# Shaping a minibinder against a HicB-like antitoxin

The target is a protein containing a HicB-like antitoxin domain from a toxin-antitoxin system, and the sequence used here may represent one domain of it.

Target sequence: MRLIYPACFYPSEDGYTVVFPDLPGCVTEGDTLPEAMDMAIDAASGWLLSEVEENKQLPKATNIKNVIPNEYENGFVSLIGVDLDEYSQKHGNKAVKKTLTIPAWLNTIAEENNVNFSQVLQSALKDQLGI

The site combines an exposed strand edge with neighboring loops and a helical face, and it carries many acidic side chains. An 80-residue minibinder meets it mainly through its first helix and first strand.

Starting binder: QKLRKLTQAELIDLIRKMRKLRKERGLRHVRIRIHIKMSPNNFNPRLYFSLEDGDGDESEEEEELEAEMERMIEELLRAQ

In silico complex, binder last:
């Protein structure tokens, strides 16, 4: 599945910030324009794959002519092409970060015993889900 | 704590602060991708840090940077 969304690029002294008007909460950066473009494709792909995995409807892309890059000075717009099928094949079973809290006493004991939190969590989830 | 949606301006300011922090720590290899997603009944924040190499052990400096960036995001998401 191939998709195209406009992205706003905002230059700074040492790089670029990239946001997507149609993809709330999606932002990335790069030190050079080629790097920022690569990161924009990756960030949009991950955002869109997450929506597909949750069975959500994908947002409609705003026409590039209607995108106004005025959040910061010297903004400009580019189209970002995404291949979700290609991205999904490369990032199947890709690890994601989860921010969690646990009681302080438990965290102390776990750290003293060099517990791998990710492996323990994955095992517990598989057991709870019967997989 | 309740979590709130971030505006485009807040996201830009956030990533610019993270880039400054990365530069101050001398960690040019760390790439920053932010994916924040919230719903009223299903909060699922996702924060992505992509290391350029991604193949080795993270240094203590990289882990500290990631933790600080995660705290910055959590602080922005909390409602007053």
């Amino acid at each position: 599945m191939r998709l195209i969304y406009p992205a706003c690029f905002y230059p700074s002294e040492d790089g670029y910030t990239v946001v997507f008007p149609d993809l709330p909460g999606c932002v990335t950066e790069g030190d050079t324009l080629p790097e920022a473009m690569d990161m924009a494709i990756d960030a949009a792909s991950g955002w869109l794959l997450s929506e597909v995995e949750e069975n959500k409807q994908l947002p409609k892309a705003t026409n590039i002519k209607n995108v106004i890059p005025n959040e910061y000075e010297n903004g400009f717009v580019s189209l970002i092409g995404v291949d979700l099928d290609e991205y999904s094949q490369k990032h199947g079973n890709k690890a994601v970060k989860k921010t969690l809290t646990i009681p302080a006493w438990l965290n102390t004991i776990a750290e003293e015993n060099n517990v791998n939190f990710s492996q323990v969590l994955q095992s517990a989830l598989k057991d709870q889900l019967g997989i | 704590q309740k979590l709130r949606k971030l505006t485009q301006a807040e996201l830009i300011d956030l990533i610019r602060k993270m880039r400054k922090l990365r530069k101050e720590r001398g960690l040019r290899h760390v790439r920053i991708r932010i994916h924040i997603k919230m719903s009223p009944n299903n909060f699922n924040p996702r924060l992505y840090f992509s290391l350029e190499d991604g193949d080795g052990d993270e240094s203590e400096e990289e882990e500290e940077l990631e933790a600080e960036m995660e705290r910055m995001i959590e602080e922005l998401l909390r409602a007053q």

The binder's strand pairs with the target's backbone from G25 to E29 and points side chains toward the target helix bearing M39, D42 and W47. The binder's helix lies across target T17, V19, V27 and Y72.

All structures and effects on binding described here are computed from a model of the interface, and none is measured. Each step makes one or more replacements in the template, meaning the best design so far.

## The helix, the strand and their surroundings

Step 1 combines L11F, R22I and I32L. Binder L11 rests on target G25 and V27, R22 forms salt bridges with target E29 and D31, and I32 hydrogen-bonds through its backbone to target T28 and E29. The predicted effect on binding is strongly unfavorable, and the template stays. The variant cannot be placed reliably on the target. Lost charge pairing or crowding could be responsible, but the replacements cannot be judged separately.

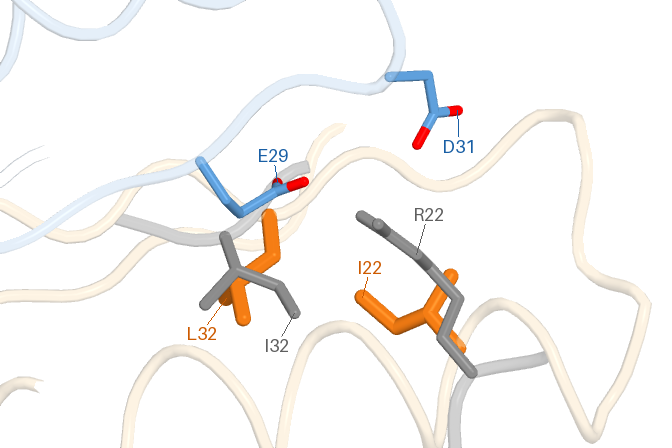
I32L and R22I are laid onto the earlier design's pose near target E29 and D31, with old side chains gray, new ones orange and target residues blue. Dashes in these pictures mark polar contacts in a single prediction; the text follows the consensus of the predictions, so the two can differ.

Step 2 makes R33F in the binder's strand. The arginine lies against target D42 and A43, pairs with the charge of D42 and hydrogen-bonds to Y87. In the model this mutant looks like a wash, and it is set aside. Phenylalanine contacts target T28, M39 and A43, so new nonpolar packing may roughly repay the lost polar bonds.

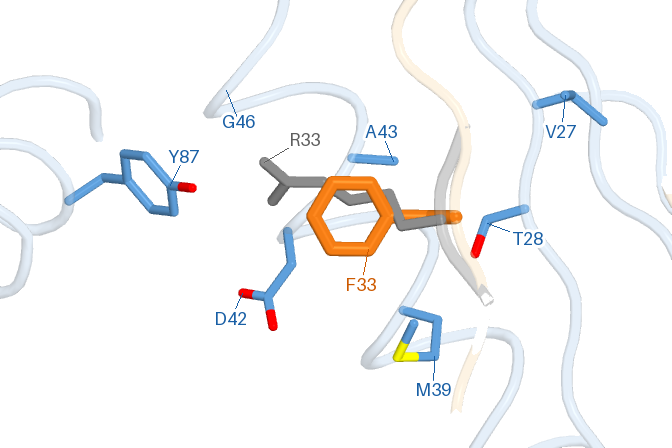
R33F is shown with target V27, T28, M39, D42, A43, G46 and Y87.

Step 3 makes E52V at a binder loop position with no lasting target contact. The variant is predicted to engage the target more tightly than the template does, and it takes over that role. Valine also stays clear of the target, although binder R28 gains a salt bridge to target D31. Removing a negative charge may help against an acidic partner, but no direct contact at position 52 explains the gain.

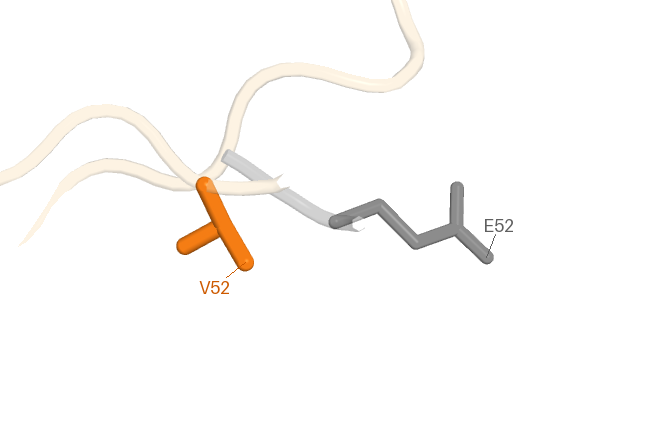
E52V is shown with no target residue near enough to draw.

Step 4 combines A9K, I15M and S50R. Binder A9 only grazes target E71 and Y72, I15 sits on target T17, V27, T28 and E29, and S50, in the second strand, has no regular partner. The computed verdict is stabilizing for binding, and all three are carried forward. K9 hydrogen-bonds to target Y72, M15 keeps the same neighbors, and R50 reaches target M39 and forms a salt bridge with D42. Added positive charge plausibly suits this surface, though no single replacement can take the credit.

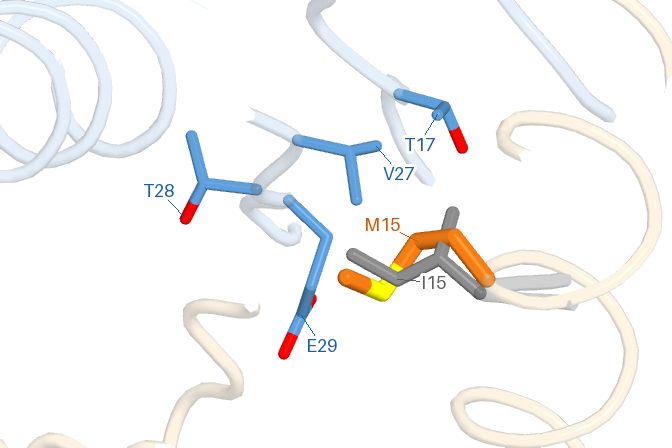
I15M is shown with target T17, V27, T28 and E29.

## Around target W47, Y10 and M39

Step 5 makes H35L, replacing a binder histidine that leans on target W47. The predicted effect is neutral, so histidine stays. Leucine touches target C26, A43 and G46 as well as W47, a reminder that a wider footprint need not improve a design.

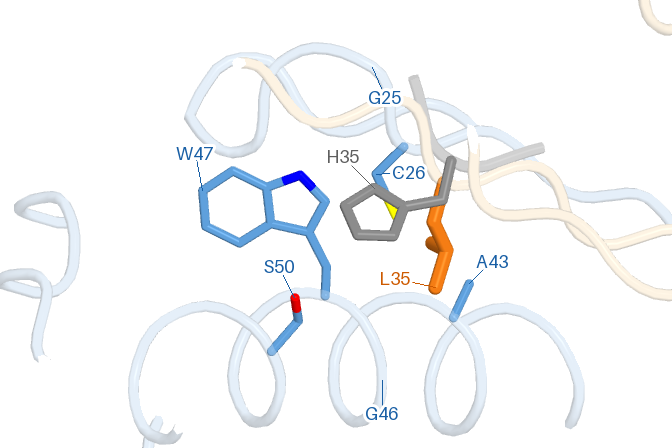
H35L is shown with target G25, C26, A43, G46, W47 and S50.

Step 6 combines I12W, H35M and M38Y. Binder I12 nestles among target Y10, T17, V19, E71 and Y72, H35 meets W47, and M38 has no consistent contact. The modelled mutant looks no better or worse, and the template is unchanged. Y38 reaches target P24 and M35 adds target S50. W12 gains E73 but leaves V19, E71 and Y72, while binder Q8 and K9 lose their hydrogen bonds. Gains along the strand may offset losses along the helix.

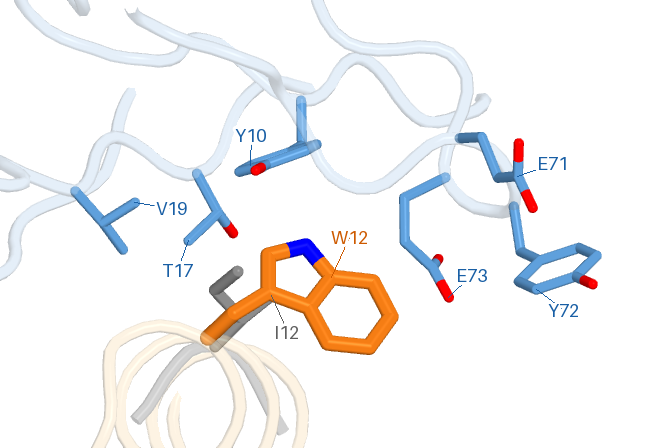
I12W is shown with target Y10, T17, V19, E71, Y72 and E73.

Step 7 makes H35T, again replacing the histidine beside target W47. This binder is expected to hold the target about as tightly as the template does and is not kept. Threonine preserves the W47 contact, which may be all this template needs there.

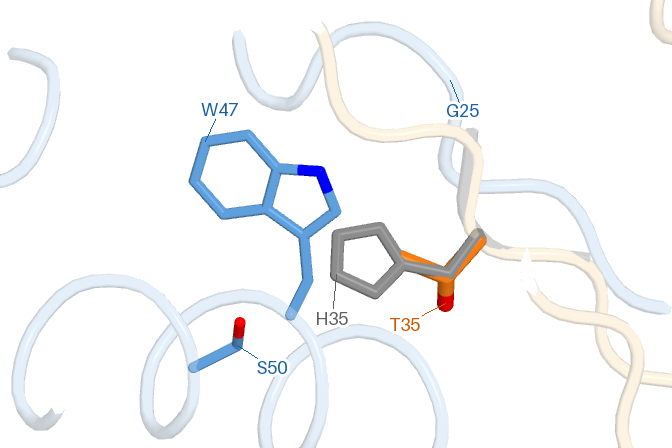
H35T is shown with target G25, W47 and S50.

Step 8 makes R33I, replacing the arginine that bonds to target D42 and Y87. The change is computed to stabilize binding and enters the template. Isoleucine fits against target M39, D42 and A43, and binder K37 gains packing with target E51. Since phenylalanine brought no gain, a compact branched shape may matter more than hydrophobicity alone. The background also differs, because binder R50 now offers D42 another positive partner.

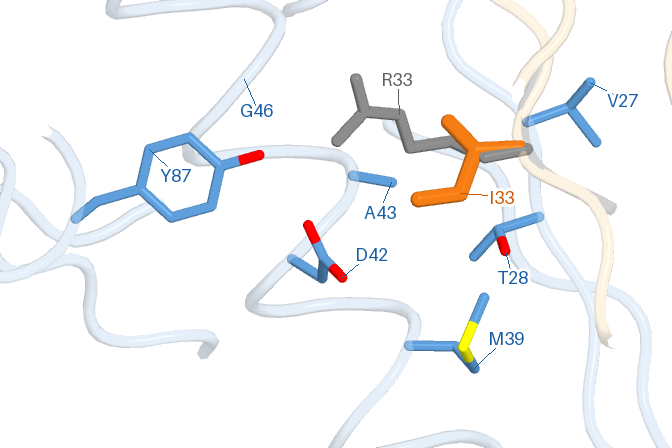
R33I is shown with target V27, T28, M39, D42, A43, G46 and Y87.

## The helix beside target E71 and Y72

Step 9 makes Q8E. The binder's glutamine contacts target V19 and E71 and hydrogen-bonds to the backbone of F20. The computed call is neutral, and glutamine remains. Glutamate keeps the packing but loses the hydrogen bond and brings a like charge near E71, apparently at little cost.

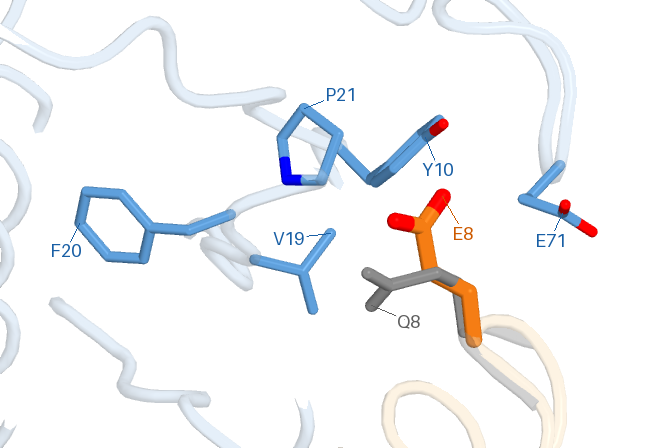
Q8E is shown with target Y10, V19, F20, P21 and E71.

Step 10 makes R16K, where arginine rests on target Y72 and hydrogen-bonds to the backbone of P11. The prediction looks like a draw, so arginine stays. Lysine retains the charge and the Y72 contact, suggesting that the lost P11 bond contributes little.

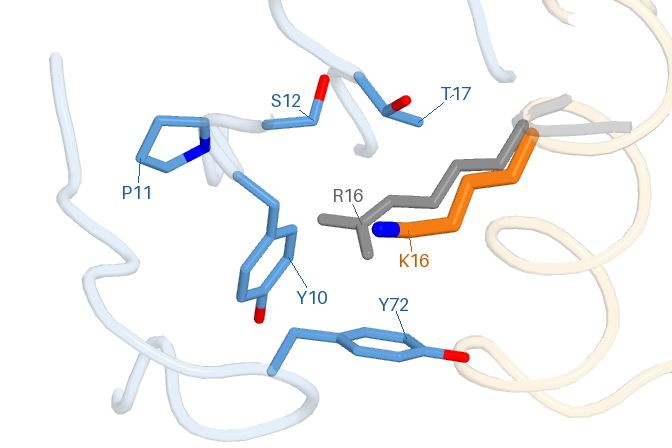
R16K is shown with target Y10, P11, S12, T17 and Y72.

## Along the paired strands

Step 11 makes I32V at a residue whose backbone bonds to target T28 and E29. The variant is predicted to bind about as tightly as the template and is not adopted. Valine keeps those bonds, as is reasonable for an interaction made by the main chain.

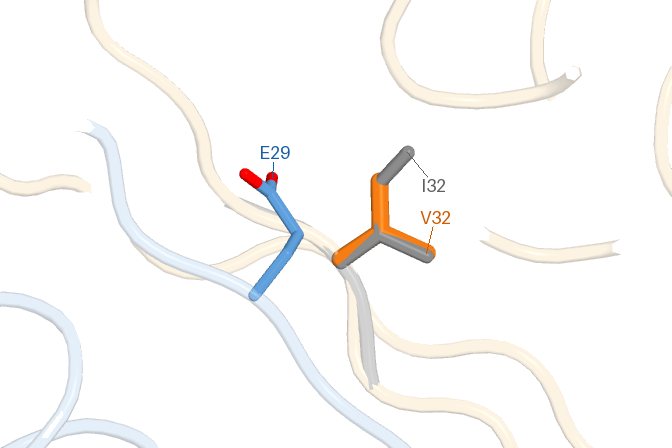
I32V is shown with target E29.

Step 12 makes I34L. The isoleucine both pairs backbone to backbone with target V27 and packs against it. The modelled verdict is stabilizing, and leucine joins the template. Its contacts are the same, so they do not explain the gain, although moving the side chain's branch point may ease the fit.

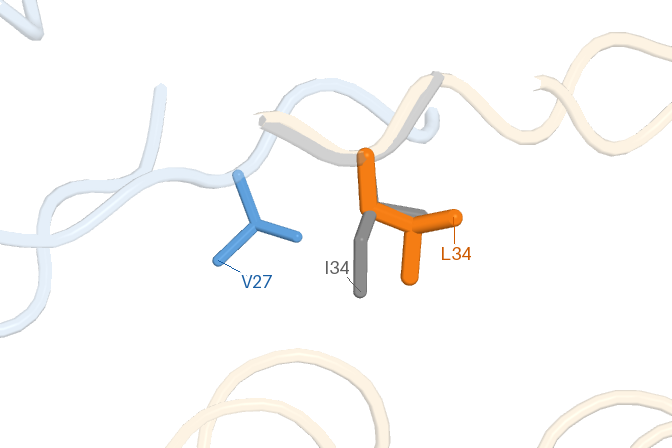
I34L is shown with target V27.

Step 13 combines K23R, I33F and K37N. Binder K23 forms salt bridges from the helix to target D14 and D31, and I33 covers target M39, D42 and A43. K37 hydrogen-bonds to target S50 and the W47 backbone and pairs with E51. The predicted effect is strongly unfavorable, and the template stands. R23 keeps its partners and F33 meets T28, M39 and A43, but N37 merely brushes target E54 and K56, and binder R50 loses its bond to target Y87. Loss of the K37 network is a likely cause, though it is not isolated and giving up I33 may contribute.

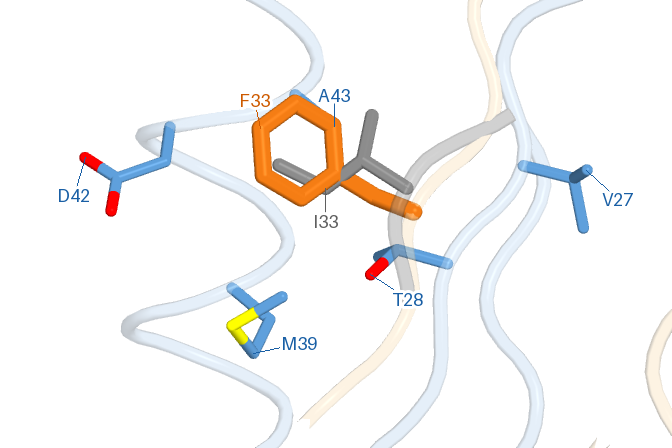
I33F is shown with target V27, T28, M39, D42 and A43.

## The binder's loops and second strand

Step 14 combines P40K, in a loop, with F49L, in the second strand. Neither original residue holds a contact with the target. In the model this mutant looks like an improvement, and both replacements are kept. The new residues also lack target partners, and binder R50 loses its packing against D42, so the contacts leave the result unexplained. An effect on the binder's fold or net charge is possible.

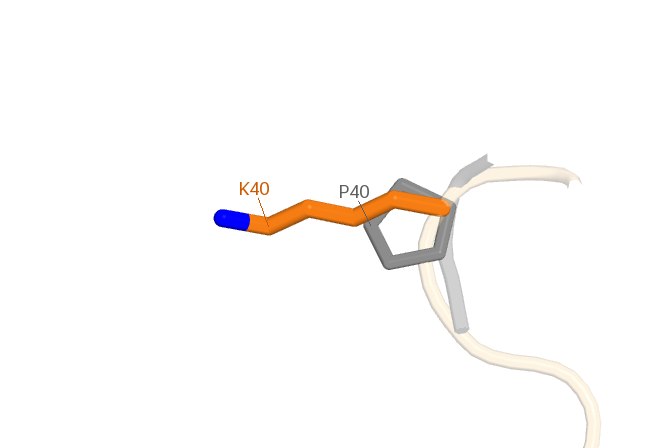
P40K is shown with no target residue within drawing range.

Step 15 combines Q1G and R28G, at loop positions that have no persistent target contact in this template. Predicted binding is about as tight as before, and neither is retained. G1 stays off the target and G28 only skims D31, consistent with minor roles for both positions.

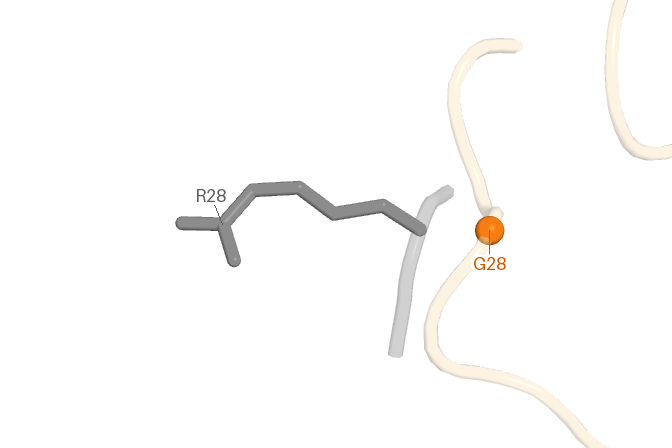
R28G is shown with no target residue close enough to appear.

## The strand beside target C26 and W47

Step 16 makes H35V. In the current template, the histidine packs against target C26, G46 and W47 and hydrogen-bonds to the backbone of A43. The computed verdict is destabilizing, so histidine stays. Valine keeps only W47, and binder R50 loses its bond to target Y87. Similarly shaped threonine was tolerated in an earlier template, where histidine did less, so the position may have become more demanding as the binder changed.

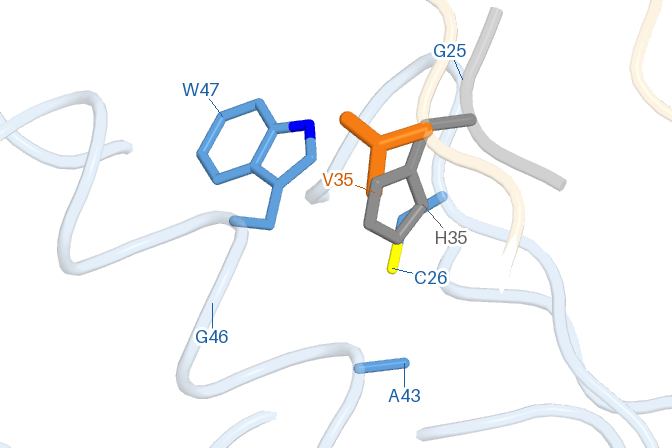
H35V is shown with target G25, C26, A43, G46 and W47.

Step 17 combines Q8E, H35V and M38P. Binder Q8 contacts target V19, F20 and E71, H35 sits as just described, and M38 has no regular partner. The predicted effect is unfavorable, and none is kept. E8 loses the F20 bond and lies near the like charge of E71, V35 touches only W47, and P38 makes no lasting contact. H35V could account for the decline, since it is unfavorable alone.

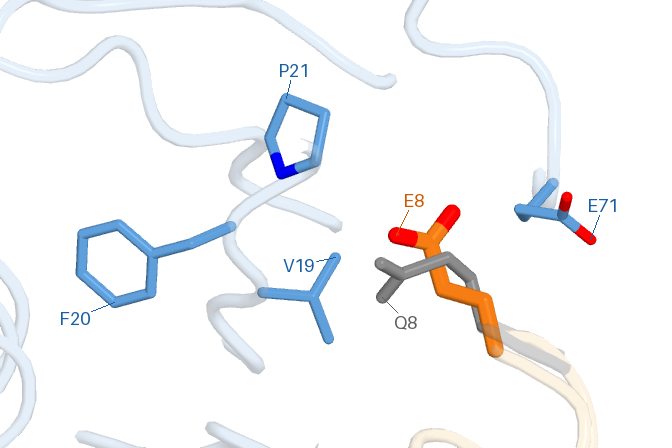
Q8E is shown with target V19, F20, P21 and E71.

## The interface as a whole

The best design is the template from step 14, carrying A9K, I15M, R33I, I34L, P40K, F49L, S50R and E52V. It is predicted to bind far better than the starting design, and its interface is modelled with confidence.

Final binder: QKLRKLTQKELIDLMRKMRKLRKERGLRHVRIILHIKMSKNNFNPRLYLRLVDGDGDESEEEEELEAEMERMIEELLRAQ

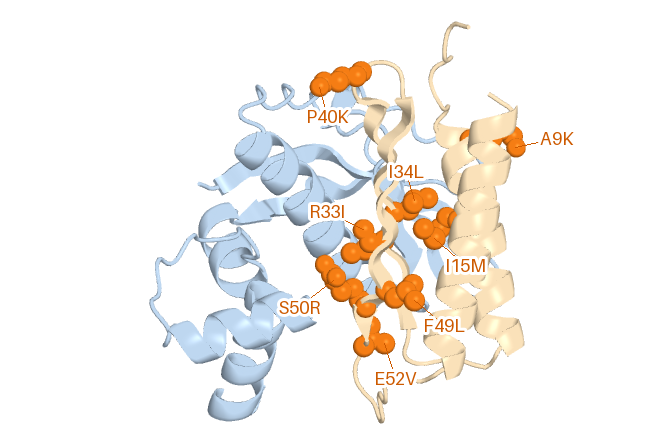
The final complex shows the target in pale blue and the binder in pale orange, with side chains that differ from the start as orange spheres.

The predictions favor a binder that pairs with the target's strand edge through the backbone at positions 32, 34 and 36, with leucine preferred over isoleucine at 34. Facing the target helix, they favor a compact, branched hydrophobe at 33 and histidine at 35. On the binder's helix, aliphatic L11 and I12 and flexible M15 cover the patch around target T17, V19 and V27.

Around this core, the favored design sets long, positive side chains against target acids. Binder R19, R22, K23 and R31 serve the cluster of D14, E29, D31 and E35, while K37 meets E51 and R50 meets D42. None of these pairings is tested alone.

The predictions argue against valine at 35 in the final setting and show no advantage for variants with larger aromatic residues at 11, 12 or 33. They also counsel caution in removing the charges at 22 and 37, although that evidence comes only from combined replacements.